Student: What is the target?

Tutor: An mRNA interferase from Verrucomicrobiota, possibly just one domain of it. Our binder is a nanobody.

Student: Here is the target sequence: MNPSVITKINSFEVWLADFGFIGKIRPVLILSIPQENDARNLVVVLPLTSQIRGLRGEVNIGKPKWLPKQSAVNIQGIASIDANKLVRKMGKLTDSQITNIKEKLCEYLSL

And the starting nanobody: QVQLQESGGGLVQAGGSLRLSCAASGNILSIFNSGWYRQAPGKEREFVAAILPSGSTFYADSVKGRFTISRDNAKNTVYLQMNSLKPEDTAVYYCASNLGRYWGQGTQVTVSS

Modelled complex:
């Protein structure tokens, strides 16, 4: 039985990322799945924040067991980052959370 | 076709030490994230340690201060130095690289009380 299937990166997982700032390690939501034939070694992400303002561009995801604090996905923070900055998987969102995030992301980006 | 092979597992008494090695068949450990995971019987696989191409290291809370991950680029090898071992560290230890795209076969670590 091959255990690699369980931990291979996938979209709508939350991963810990090292942004290279002093002590800046943050959870990010994975939007793109890295492929070997990708043009760049980048992953598109939405950062998570515990600084919840309750305003447009945030999607509250509560406090899943694998997060230490109440958190929201920050759509305004959409970015590509070097895939080599990803440290480890923290968890995955529920299907209903994924649906809500997809809807809010499309709305925010006028897609 | 990259292959990862772990070694260095075995039986050790509590409080003892072991050093695990993960040798890569290609020069990938300097360009991709690499890490150690472990799985005890009846439990889910859990993160142990990671080392990034930048050299930054990360540890699970349960092993912080006792385990050290390191990399030797000349030998294409990543290490896990495990000190102050506890029975709770008993597991199969797996090496992984490139966000879980490459995995080793695992090496058994058994810590007796």

Where do they meet?

Tutor: At a site including the target's strand residues Trp15, Asp18, Ile25 and Val87, helical Asn84, and loop residues Ile9, Glu36 and Leu86. Numbering is sequential along each chain, not an antibody scheme. Every structure and outcome here is a computed prediction, not a laboratory measurement.

Student: Does L52Q/L99I, in CDR2 and CDR3, favour binding or disfavour it?

Tutor: It strongly disfavours predicted binding. Leu52 lay against target Asp18, Lys85 and Val87, while Leu99 touched target Ile9, Trp15 and Leu86. Added polarity or altered branching may spoil those fits, but no reliable pose emerges.

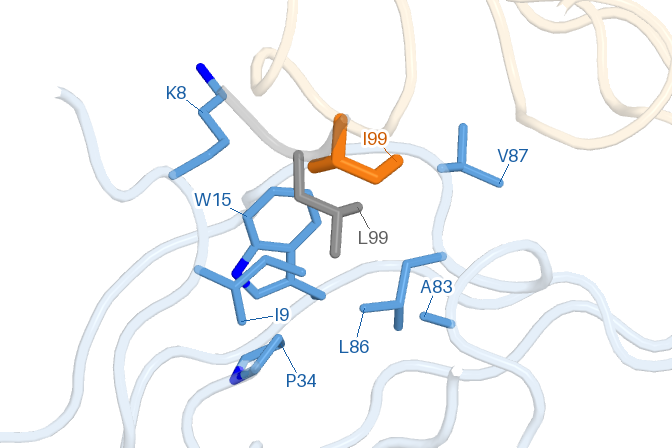
L99I near target Ile9, Trp15 and Leu86, with the old side chain gray, the new orange and target residues blue. Here and below, any dashes link polar atoms that lie close in one sampled model; the text counts only contacts that most of the models share.

Student: Does L52Y/F58L, both in CDR2, hurt binding?

Tutor: Yes, badly, in the prediction. Phe58 covered target Asp18, Ile25 and Val87. Leucine may cover less, or tyrosine may crowd position 52; the variant cannot be confidently placed.

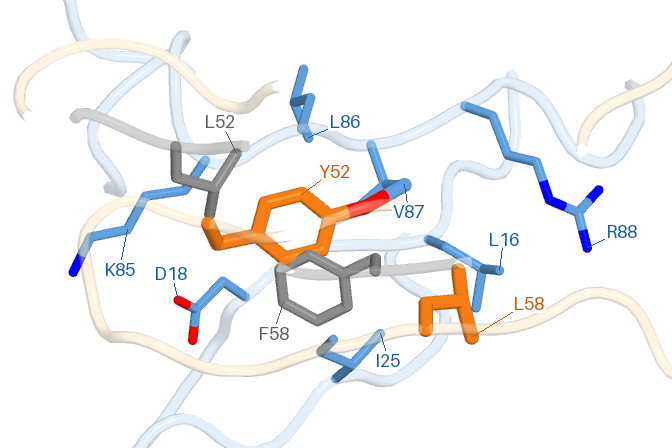
L52Y/F58L near target Asp18, Ile25 and Val87.

Student: Does P53L/R101H, in CDR2 and CDR3, leave binding unchanged?

Tutor: No, predicted binding plunges, with no dependable pose. Pro53 rested on target Asn84, and Arg101 hydrogen-bonded to target Pro34's backbone. Proline's rigidity or arginine's reach could be missed.

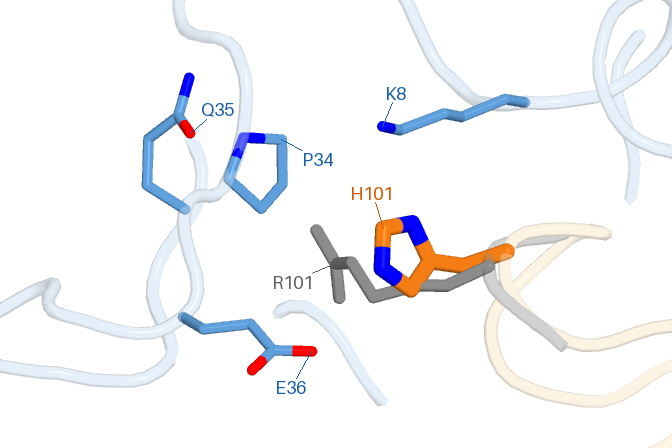
R101H, overlaid on the earlier pose, near target Pro34 and Glu36.

Student: Is F58L favourable alongside Y102M in CDR3?

Tutor: It is predicted to be very unfavourable, and its placement is uncertain. Tyr102 had no consistent contact, so I suspect losing the ring at 58, though neither edit is isolated.

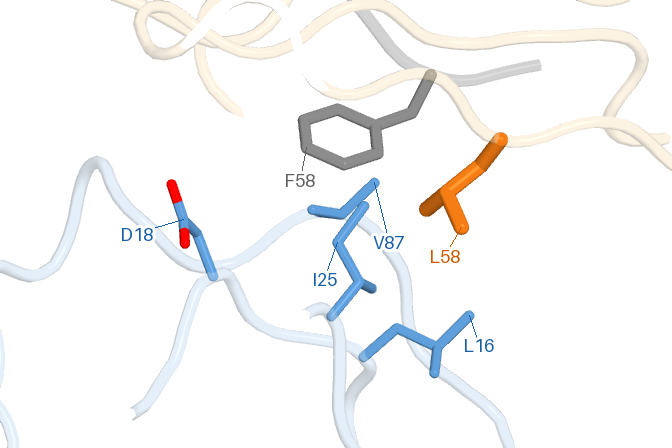
F58L near target Asp18, Ile25 and Val87.

Student: Does N33S in CDR1, with L99I, hurt?

Tutor: Yes, modelled binding falls steeply, again without a trustworthy pose. Asn33 hydrogen-bonded to target Leu86's backbone, which serine may be too short to reach. Ile99 is also suspect.

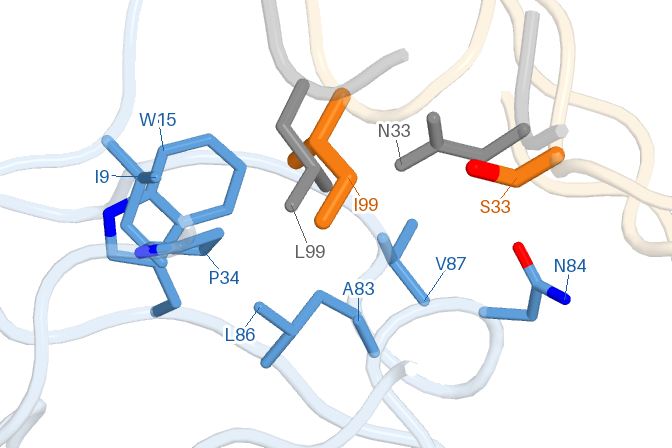
N33S/L99I near target Ile9, Trp15 and Leu86.

Student: Does F58H/G100W, in CDR2 and CDR3, leave binding unchanged?

Tutor: No, predicted binding goes up, making this the current lead. His58 keeps the ring's packing and adds a hydrogen bond to target Asp18. Where Gly100 made little contact, tryptophan covers target Ile9, Trp15, Leu86 and Val87, while binder Leu99 moves toward target Ala83. Either edit could be responsible.

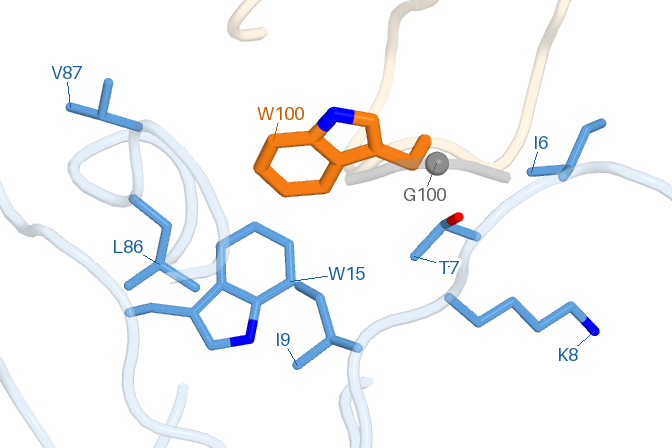
G100W near target Ile9, Trp15, Leu86 and Val87.

Student: From that lead, is L52V/Y102A favourable?

Tutor: It heavily disfavours computed binding. The shorter Val52 only grazes the target, and Ala102 loses a hydrogen bond that Tyr102 now makes to target Glu36. Both positions plausibly need reach.

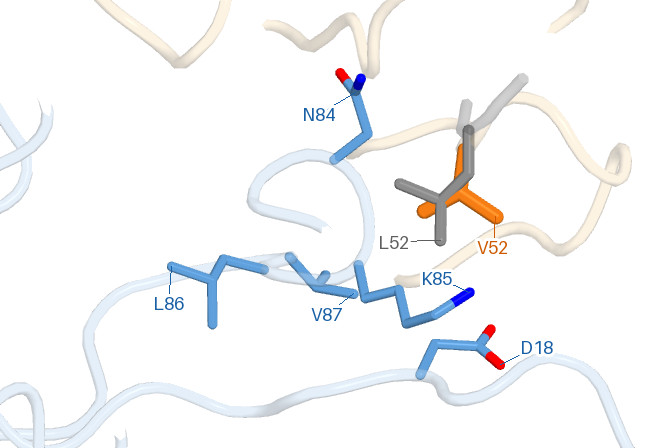
L52V near target Asp18, Lys85 and Val87.

Student: Does I31Y/A50L, in CDR1 and CDR2, hurt?

Tutor: Yes, predicted binding drops. Position 31 keeps its backbone bond to target Asn84. Leu50 presses on target Val87, which alanine only brushed, but binder Leu52 loses Val87 and framework Phe47 loses target Arg88, suggesting crowding.

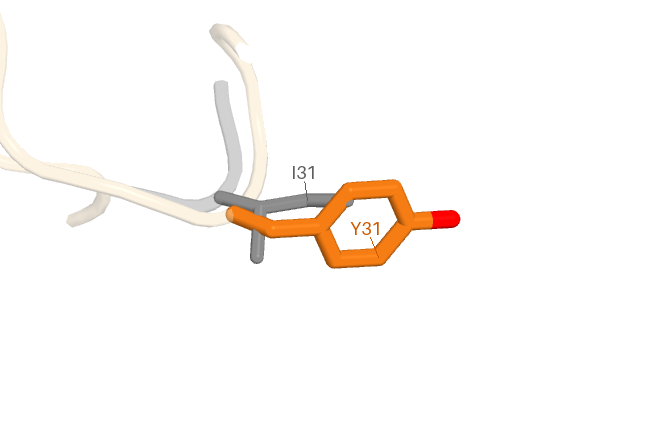
I31Y, with no target residue close enough to draw.

Student: Does I31N with S56K, in CDR2, leave binding unchanged?

Tutor: Yes, essentially, as modelled, so the lead stays. Lys56 replaces serine's hydrogen bond to target Asp18 with a salt bridge, while binder Leu52 loses target Val87, perhaps cancelling any gain. Asn31 keeps the backbone bond.

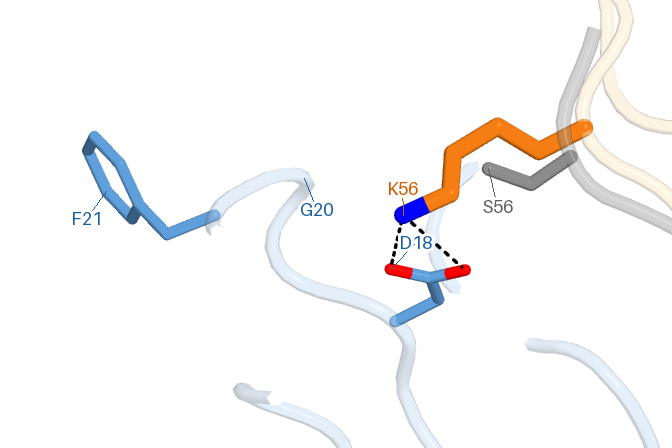
S56K near target Asp18, Gly20 and Phe21.

Student: Is A50Y/L99V favourable?

Tutor: It is expected to weaken binding greatly, and yields no convincing pose. Tyrosine may overfill the space beside target Val87, and valine may fall short of target Pro34 and Ala83, which Leu99 touches in this lead.

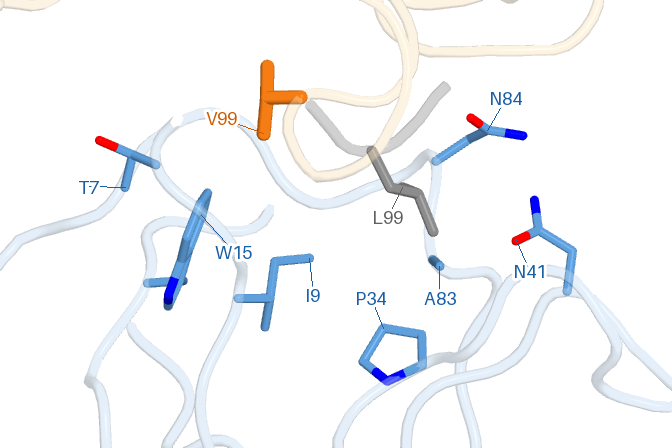
L99V, overlaid on the earlier pose, near target Pro34 and Ala83.

Student: Does I31N/W100T hurt?

Tutor: No, it helps predicted binding and becomes the current lead. Thr100 gives up tryptophan's packing but hydrogen-bonds to target Thr7's backbone. Binder Leu99 returns to its original patch and backbone bond with target Ile9, and framework Arg45 gains target Ile6. A small residue at 100 may leave Leu99 room, though Asn31, with its unchanged backbone bond, could contribute.

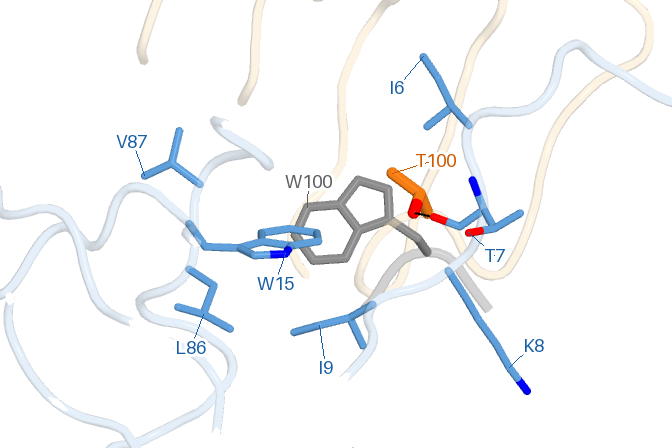
W100T near target Thr7, Ile9 and Trp15.

Student: Does L99Y/Y102W leave that lead's binding unchanged?

Tutor: No, computed binding falls sharply. Tyr99 hydrogen-bonds to target Asn41 and Asn84 but leaves Trp15, Leu86 and the Ile9 backbone bond behind. Trp102 loses target Glu36. The new bonds apparently cannot compensate.

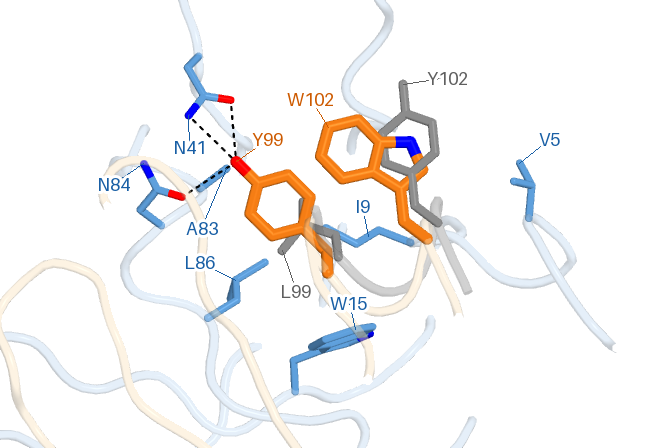
L99Y/Y102W near target Ile9, Asn41 and Asn84.

Student: Is A50L/Y102R favourable?

Tutor: It strongly disfavours predicted binding. Arginine might seem a partner for tyrosine's neighbour, target Glu36, but no credible pose supports that. Leu50 may again crowd the interface.

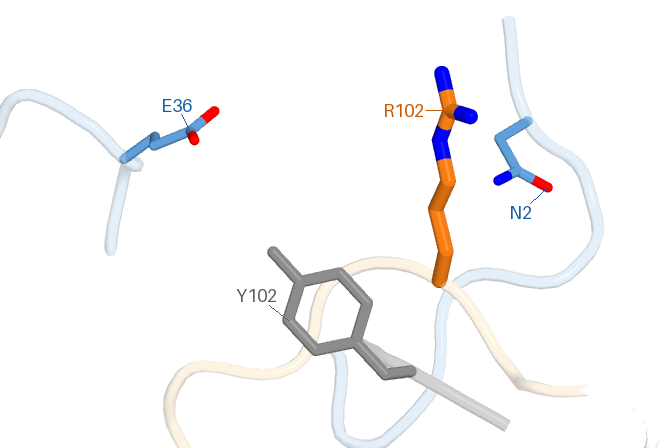
Y102R near target Asn2 and Glu36.

Student: Does N31I/S56Y hurt?

Tutor: Yes, severely, as modelled. Ile31 keeps the backbone bond. Ser56 now barely meets target Asp18; tyrosine instead lies on target Ile25 and Val87. The binder shifts, and its Leu52 and His58 lose Asp18, perhaps displaced by that ring.

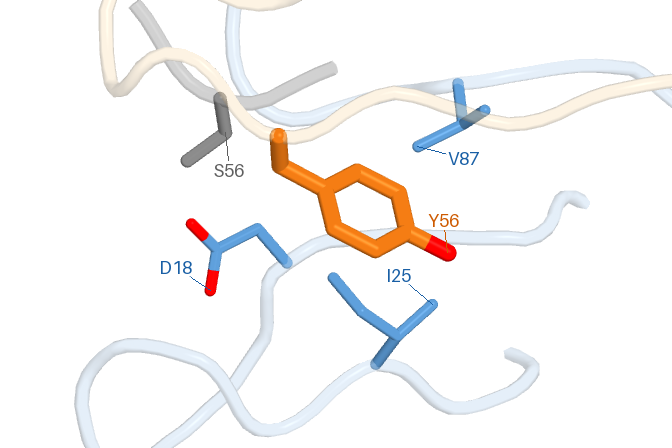
S56Y near target Asp18, Ile25 and Val87.

Student: Does N31T/T100F leave binding unchanged?

Tutor: No, predicted binding goes down. Thr31 keeps the backbone bond. Phe100 trades threonine's hydrogen bond for packing on target Thr7 and Trp15, while binder Leu99 loses Trp15, Leu86 and its Ile9 bond. As with tryptophan, a ring here seems to compete with Leu99.

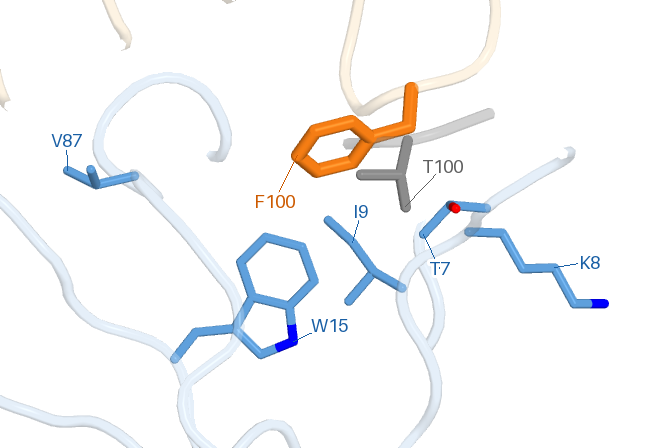
T100F near target Thr7, Ile9 and Trp15.

Student: Is L52Y/Y102D favourable?

Tutor: It is computed to be highly unfavourable, with no settled pose. Tyrosine may not fit Leu52's place, and aspartate could repel target Glu36, which Tyr102 hydrogen-bonded.

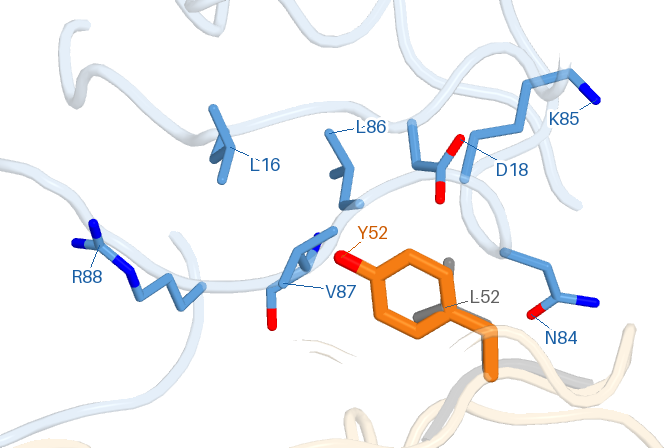
L52Y, overlaid on the earlier pose, near target Asp18, Lys85 and Val87.

Student: Does F32V/N98K, in CDR1 and CDR3, hurt?

Tutor: Yes, predicted binding suffers greatly. Neither position makes much contact before or after, so direct contacts don't explain it. Binder Leu99 loses its backbone bond, hinting at altered loop shape, although Arg101 gains a salt bridge to target Glu36.

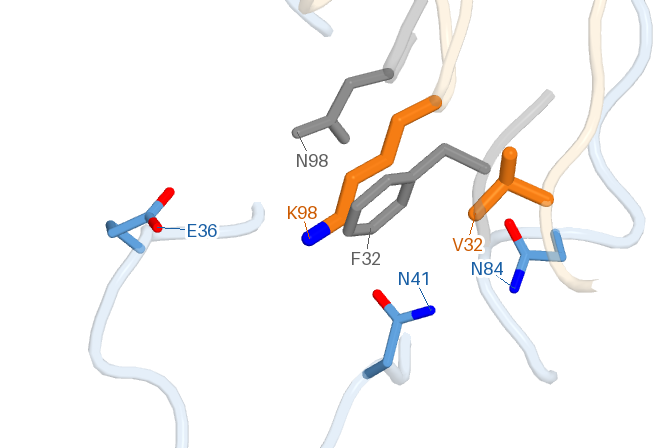
F32V/N98K near target Glu36, Asn41 and Asn84.

Student: Does R101L/Y102N leave binding unchanged?

Tutor: No, modelled binding drops steeply. The hydrogen bonds to target Pro34 and Glu36 give way to packing, Leu101 on Glu36 and Asn102 on target Val5. The binder shifts and its Leu99 loses target Ile9, suggesting those bonds steadied CDR3.

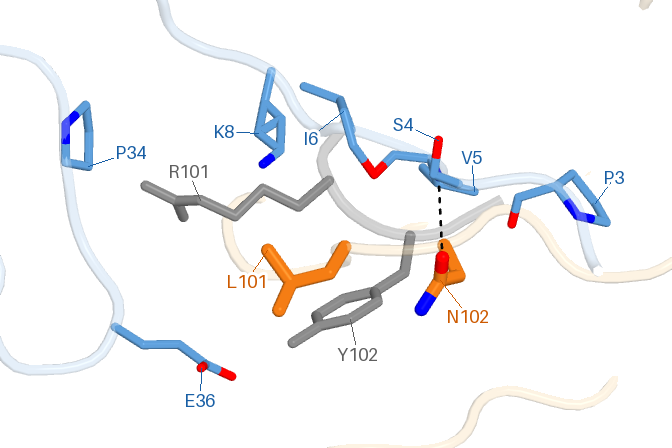
R101L/Y102N near target Val5, Pro34 and Glu36.

Student: Is N31D/R101E favourable?

Tutor: It greatly disfavours predicted binding. Asp31 keeps the backbone bond. Glu101 still touches target Lys8 but swaps the Pro34 bond for a backbone bond to target Thr7. The pose shifts, and binder Leu99 and Tyr102 lose their hydrogen bonds. Repulsion from target Glu36 may contribute.

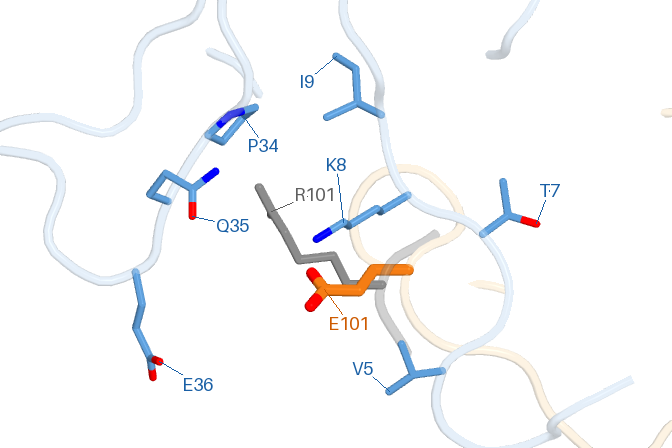
R101E near target Thr7, Lys8 and Glu36.

Student: Which design comes out best?

Tutor: The one carrying I31N/F58H/G100T. It is predicted to bind far better than the start, with a moderately confident interface.

Its sequence is: QVQLQESGGGLVQAGGSLRLSCAASGNILSNFNSGWYRQAPGKEREFVAAILPSGSTHYADSVKGRFTISRDNAKNTVYLQMNSLKPEDTAVYYCASNLTRYWGQGTQVTVSS

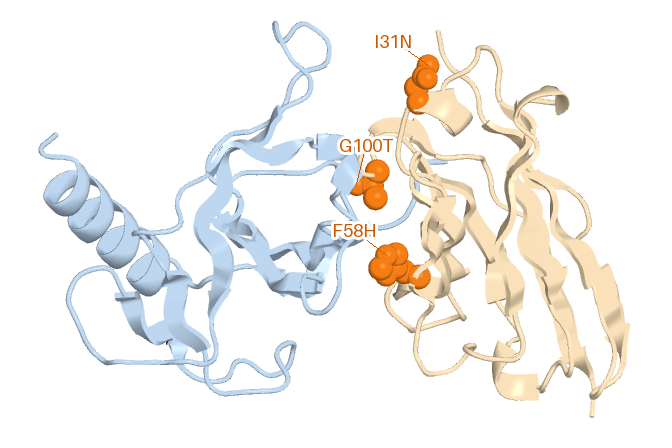
The final complex, target pale blue and binder pale orange, with side chains that differ from the start as orange spheres.

Student: So what does this target want?

Tutor: The edits came in pairs, so single preferences are inferences. In CDR3, the predictions favour Leu99 on the target's hydrophobic Ile9, Trp15 and Leu86, with small, polar Thr100 beside it. Long Arg101 and Tyr102 supply hydrogen bonds to target Pro34 and Glu36.

In CDR2, they favour Leu52 and a hydrogen-bonding ring, His58, around target Asp18 and Val87. In CDR1, Asn33 reaches target Leu86's backbone, while position 31 bonds through its own backbone whichever side chain is tried.

They argue against bulk at binder position 50, a ring at 56, replacing either Leu52 or Leu99, and negative charge near target Glu36. Above all, they disfavour new contacts that displace these anchors.